Q: The target is [ribosomal protein bS18]-alanine N-acetyltransferase from a Marinimicrobia bacterium: MEKEVIIREAKVNDIEKIMEIERVSFENPWSKPSFFRVMVDDVTKFFVADIDGKVVGYIVYWIIEDEAHVANIAVHPEMRGRGIGKKLLEKVLLDSREKNVSCINLEVNEKNEVAKNFYFKYGFEIVGVRKRYYSGHDDALLLTKKIER

The starting minibinder is: DEIKEFPKENNIPIVYQDGNPIKSQSEKYKLLKKAFDLIFELYSEDEELDEDELQRNFLKKLLEVYKEQGEITVDEVFEILEEVFEEYLEENQ

Here is the predicted structure of the unmutated complex.
Amino acid sequence: MEKEVIIREAKVNDIEKIMEIERVSFENPWSKPSFFRVMVDDVTKFFVADIDGKVVGYIVYWIIEDEAHVANIAVHPEMRGRGIGKKLLEKVLLDSREKNVSCINLEVNEKNEVAKNFYFKYGFEIVGVRKRYYSGHDDALLLTKKIER
Amino acid sequence: DEIKEFPKENNIPIVYQDGNPIKSQSEKYKLLKKAFDLIFELYSEDEELDEDELQRNFLKKLLEVYKEQGEITVDEVFEILEEVFEEYLEENQ
Repeated sequence: MEKEVIIREAKVNDIEKIMEIERVSFENPWSKPSFFRVMVDDVTKFFVADIDGKVVGYIVYWIIEDEAHVANIAVHPEMRGRGIGKKLLEKVLLDSREKNVSCINLEVNEKNEVAKNFYFKYGFEIVGVRKRYYSGHDDALLLTKKIER
Repeated sequence: DEIKEFPKENNIPIVYQDGNPIKSQSEKYKLLKKAFDLIFELYSEDEELDEDELQRNFLKKLLEVYKEQGEITVDEVFEILEEVFEEYLEENQ
């Protein structure tokens, strides 16, 4: 019987596993202090995906006025393809609908084909480009999903 | 007994990563207290720690860093906290 994916608030004791996933997921990973900072910030939401007590993914987002912004999302590479990223994004979508948010925004590295395809599948569209955004090399695509209703 | 609250030096500039300062003294205190409590929770999971000593060490280190560089970012607050707690654990092993 497969274990259920639970989306729950991040705890400070999740930090070691979060950093493991962050370091293997991104060329320019967030620092541990950056994750601590978002844990104490009143406007920022920080959730983990938990399977049987083990952190396998996470999402950091905020909602300001009528817009949401996904600042960071990752799933452990060995746990990809199981709908975990979808459940993390659904948390943002549900929270956004409850708060009458009109759109969800994010940036993605232009070369990250897996992430781009994931976002396009869930209704995100390109609305801009930031040149040389990642380490002065790669462009960032600005993506937006409009929230209906 | 010397140090019981965070921080005694209300004029320490604490800035967000984008350079915007925290303007309210009550917001500075809340940030520092939340940051300390978060890191204390992390380090005290398997250990009994002297909270008052750690608070004093944190304030002392915070003022030393401020004296050297004139302002402190929120990320630096967490770097200082981790350093203070690691030093405490090394001294008590």

A: All structures and effects on binding described here come from computation, not experiment.

Q: The first step is K34Q+L38E+E79L. Binder Lys34 touches target Val40 and pairs with Asp42, binder Leu38 packs against Val12, Phe36, Met39 and Val40, and binder Glu79 grazes Pro33. Is predicted binding enhanced?

A: No, greatly diminished, with no reliable placement of the binder. A charge facing that hydrophobic patch is a plausible cause, though the lost salt bridge may contribute.

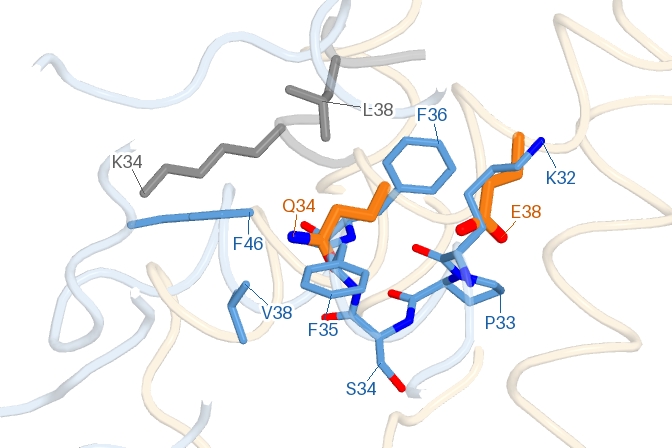
L38E and K34Q on the starting pose, with target residues including Lys32, Pro33 and Phe36; old side chains are gray, new ones orange and the target's blue. In every panel, a dashed line is a polar contact in that particular model; the discussion ignores those that don't recur across predictions.

Q: In D37N+E79I, binder Asp37 has no lasting contact, and Glu79 only brushes target Pro33. Is this predicted to be deleterious?

A: No; it is advantageous, and becomes the parent sequence. Asn37 makes no steady contact, while Ile79 packs against Pro33. A nonpolar side chain probably suits the proline ring, although neither replacement is tested alone.

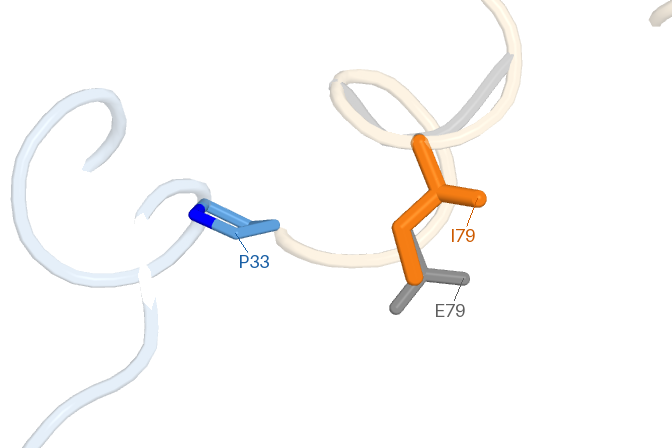
E79I beside target Pro33.

Q: Next is L31M+L42R. Binder Leu31 skims target Val40, and binder Leu42 rests on Val12, Asn13, Ile15 and Phe36. Is this likely to harm binding?

A: Yes, likely very harmful, and no dependable complex emerges. The long, charged arginine presumably fits poorly on this mostly nonpolar surface.

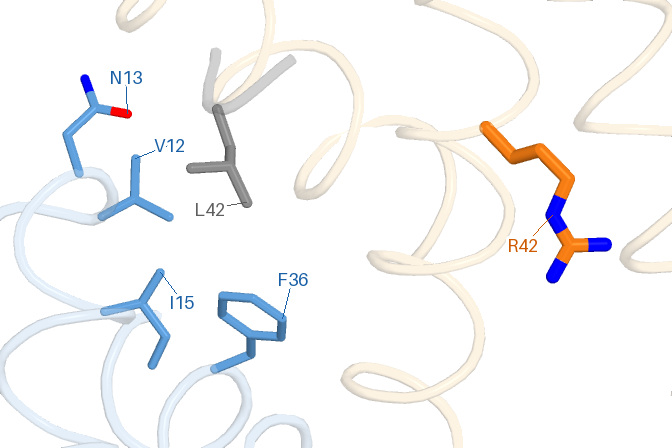
L42R on the parent's pose, with target Val12, Asn13, Ile15 and Phe36.

Q: E9K reverses a charge in the binder's first helix, where Glu9 has no steady target contact. Is predicted binding gained or reduced?

A: Gained, so Lys9 joins the parent sequence. It also makes no steady contact, and binder Lys30 loses a salt bridge to target Asp42. The contacts do not explain the gain.

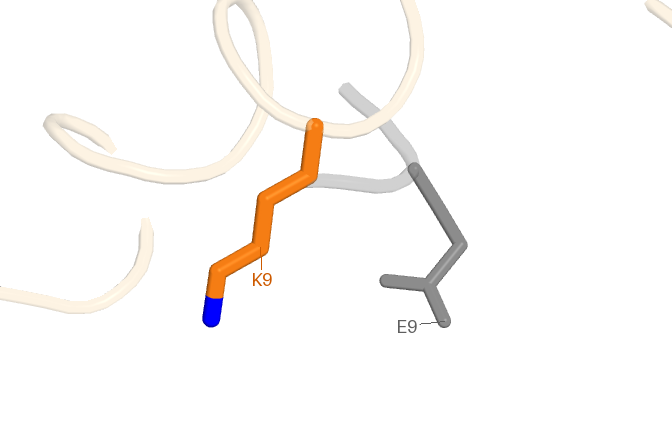
E9K, with the old binder overlaid on the new pose and no target residue nearby.

Q: L38E+F78M+E82R changes binder Leu38 on its hydrophobic patch; Phe78, which lies against target Pro33, Phe36, Arg37 and Val40; and Glu82, which pairs with target Lys32 and touches Phe36. Is modelled binding enhanced?

A: No, sharply diminished, and the binder's position becomes uncertain. Each replacement could hurt: Glu38 brings charge to a nonpolar surface, Met78 lacks the ring, and Arg82 may repel Lys32.

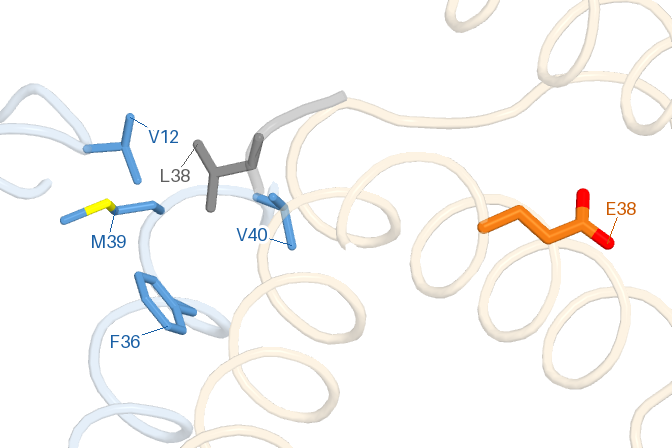
L38E on the parent's pose, with target Val12, Phe36, Met39 and Val40.

Q: With I39F+L42N, both original binder residues touch target Phe36, and Leu42 also reaches Val12, Asn13 and Ile15. Is the pair expected to be deleterious?

A: Yes, severely, leaving no trustworthy pose. Asparagine, like arginine earlier, probably cannot supply leucine's nonpolar packing, and the bulkier Phe39 may crowd the site.

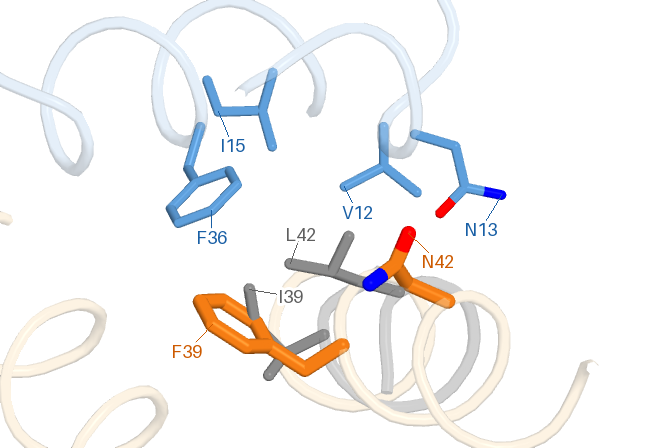
L42N and I39F on the parent's pose, with target Val12, Asn13, Ile15 and Phe36.

Q: In V15L+E45I+D46N, binder Glu45 hydrogen-bonds to target Asn13, while the binder's loop residues Val15 and Asp46 make no lasting contact. Is this likely to be harmful?

A: No, likely beneficial, and all three enter the parent sequence. Ile45 packs against Asn13, which binder Leu42 stops touching; Leu15 and Asn46 still lack steady contacts. The hydrogen bond seems dispensable, but the gain cannot be assigned to one replacement.

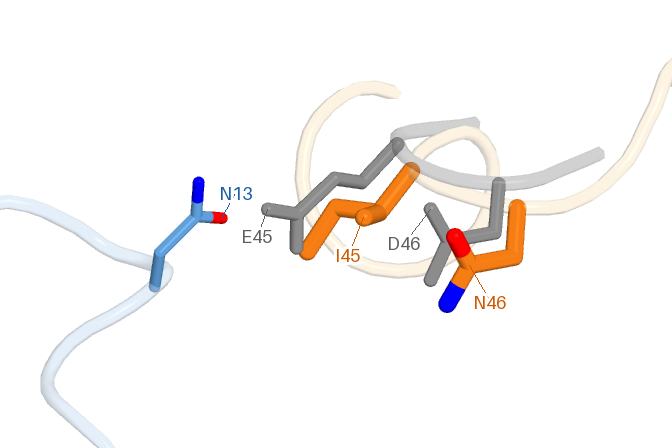
E45I and D46N, with target Asn13.

Q: Now L38A+D75E+E82W. Binder Leu38 covers the hydrophobic patch, and Glu82 meets target Lys32 and Phe36. Binder Asp75 touches target Pro33, hydrogen-bonds to Ser34, and packs and forms a salt bridge with Arg37. Is computed binding gained or reduced?

A: Greatly reduced, without a credible docked arrangement. Alanine probably leaves a gap, tryptophan cannot pair with Lys32, and glutamate may overshoot aspartate's partners.

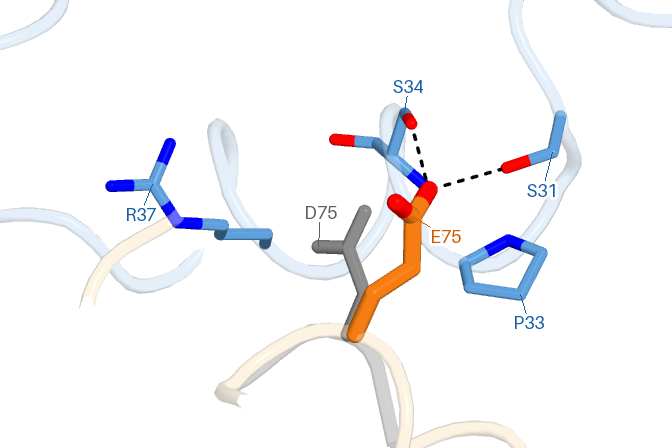
D75E with target Ser31, Pro33, Ser34 and Arg37.

Q: Q25D replaces a residue in the binder's second helix that has no steady target contact. Is predicted binding enhanced?

A: No, essentially unaltered, so the parent sequence keeps Gln25. Asp25 does not engage the target either, which probably explains the indifference.

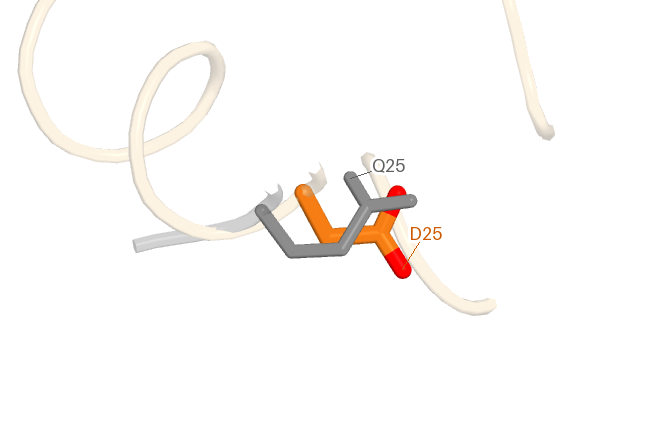
Q25D, with no target residue nearby.

Q: In L31F+E71S+V74Q, binder Leu31 grazes target Val40, binder Glu71 has no lasting contact, and binder Val74 leans on target Arg37. Is this predicted to be deleterious?

A: No; it is advantageous, and the parent sequence takes all three. Phe31 packs against Val40, Gln74 keeps the Arg37 contact, and Ser71 makes no steady one. The larger ring may help by closing a gap, though its effect is not isolated.

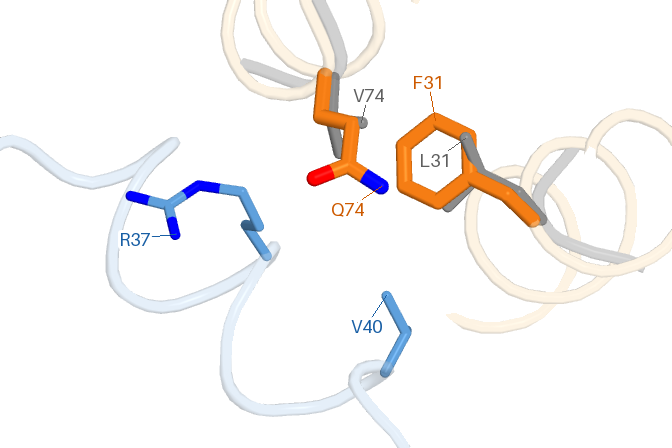
V74Q and L31F with target Arg37 and Val40.

Q: Q74W+F78I+I79L falls within the binder's fourth helix. Gln74 touches target Arg37, Ile79 touches Pro33, and Phe78 touches both, plus Phe36 and Val40. Is this likely to be harmful?

A: Yes, likely very harmful; the binder finds no convincing position. Isoleucine probably cannot span what the phenyl ring covers, and Trp74 or Leu79 may add to the loss.

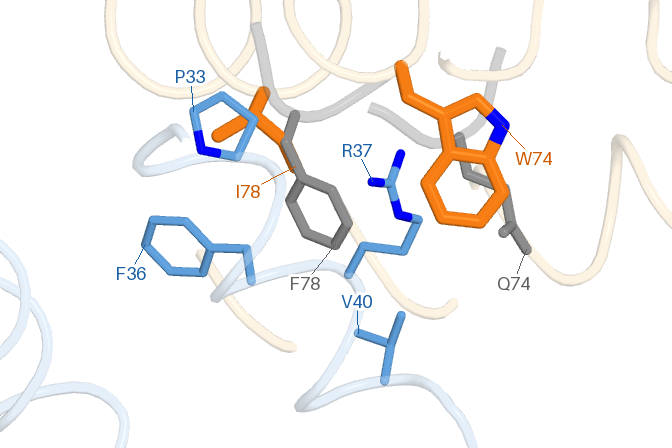
F78I and Q74W with target Pro33, Phe36, Arg37 and Val40.

Q: K34R+D75E+F78W enlarges binder Lys34, at target Val40 and Asp42; Asp75, at target Pro33, Ser34 and Arg37; and Phe78, beside target Phe36 and its neighbors. Is predicted binding gained or reduced?

A: Strongly reduced, with no well-defined complex. Charges and aromatic character are preserved, so size and shape probably matter at one or more of these positions.

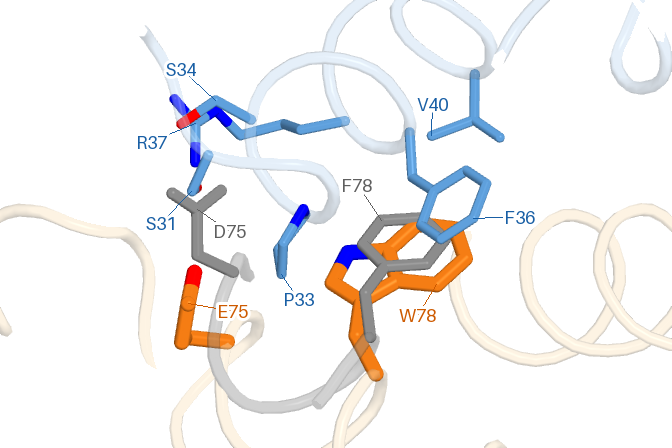
F78W and D75E with target residues including Pro33, Ser34, Phe36 and Arg37.

Q: D75Q+E82D alters binder Asp75, which meets target Pro33, Ser34 and Arg37, and Glu82, which meets Lys32 and Phe36. Is modelled binding enhanced?

A: No, diminished. Gln75 retains only Pro33, and Asp82 has no steady contact. Both salt bridges disappear, presumably because glutamine is uncharged and aspartate too short.

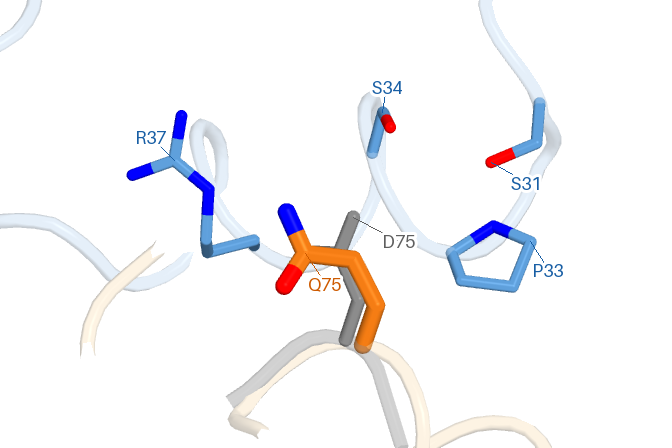
D75Q with target Ser31, Pro33, Ser34 and Arg37.

Q: In F31L+F78G, both binder rings touch target Val40, and Phe78 also contacts Pro33, Phe36 and Arg37. Is this expected to be deleterious?

A: Yes, severely, and no reliable pose remains. Earlier parent sequences tolerate Leu31, so suspicion falls on glycine, which removes the packing and may weaken the helix.

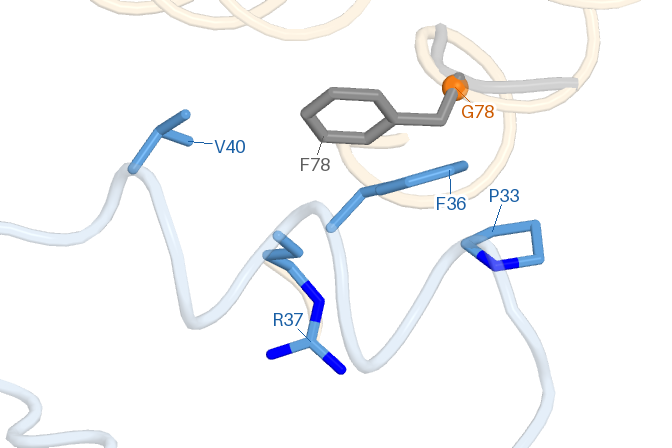
F78G on the parent's pose, with target Pro33, Phe36, Arg37 and Val40.

Q: L38I+E82S changes binder Leu38, against target Val12, Phe36, Met39 and Val40, and Glu82, against Lys32 and Phe36. Is this likely to be harmful?

A: Yes, likely very harmful. Ile38 keeps three partners but loses Phe36, and Ser82 has no steady contact. Binder Asp75 also stops packing against target Arg37. Uncovering Phe36 from two sides and losing the Lys32 pairing may together explain the drop.

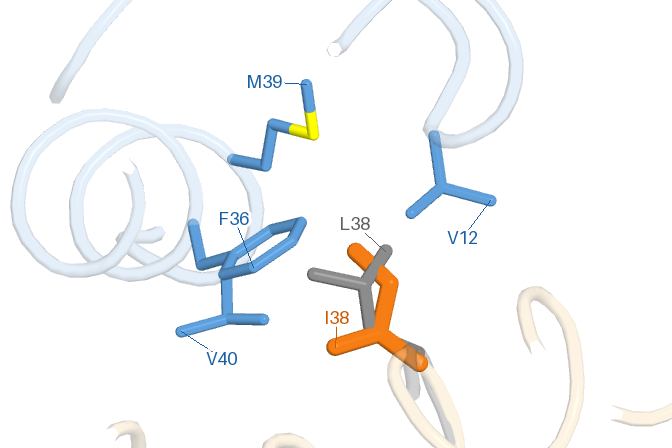
L38I with target Val12, Phe36, Met39 and Val40.

Q: Which design is best overall?

A: The parent sequence carrying E9K+V15L+L31F+D37N+E45I+D46N+E71S+V74Q+E79I, predicted with a confident interface to bind far better than the start: DEIKEFPKKNNIPILYQDGNPIKSQSEKYKFLKKAFNLIFELYSINEELDEDELQRNFLKKLLEVYKEQGSITQDEVFIILEEVFEEYLEENQ

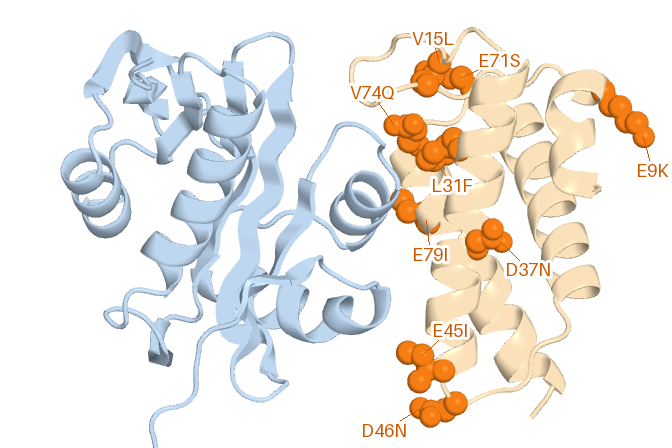
The final complex, with the target pale blue, the binder pale orange and changed side chains as orange spheres.

Q: What does this target want from a binder?

A: The predictions favor a closely fitted hydrophobic center on the binder's second and fourth helices. Leu38, Ile39, Leu42 and Phe78 surround target Phe36 and together cover Val12, Ile15, Pro33, Met39 and Val40. Around them, binder Asp75 and Glu82 pair with target Arg37 and Lys32, and binder Lys30 and Lys34 with target Asp42.

At the rim, the favored designs place binder Phe31 on target Val40, Ile45 on Asn13, Gln74 on Arg37 and Ile79 on Pro33. The predictions argue against polar residues at binder positions 38 and 42, resizing Phe78, and changing the length or charge of Asp75 and Glu82. Even conservative replacements here appear in poorer designs, though always in combination, so their individual costs remain uncertain.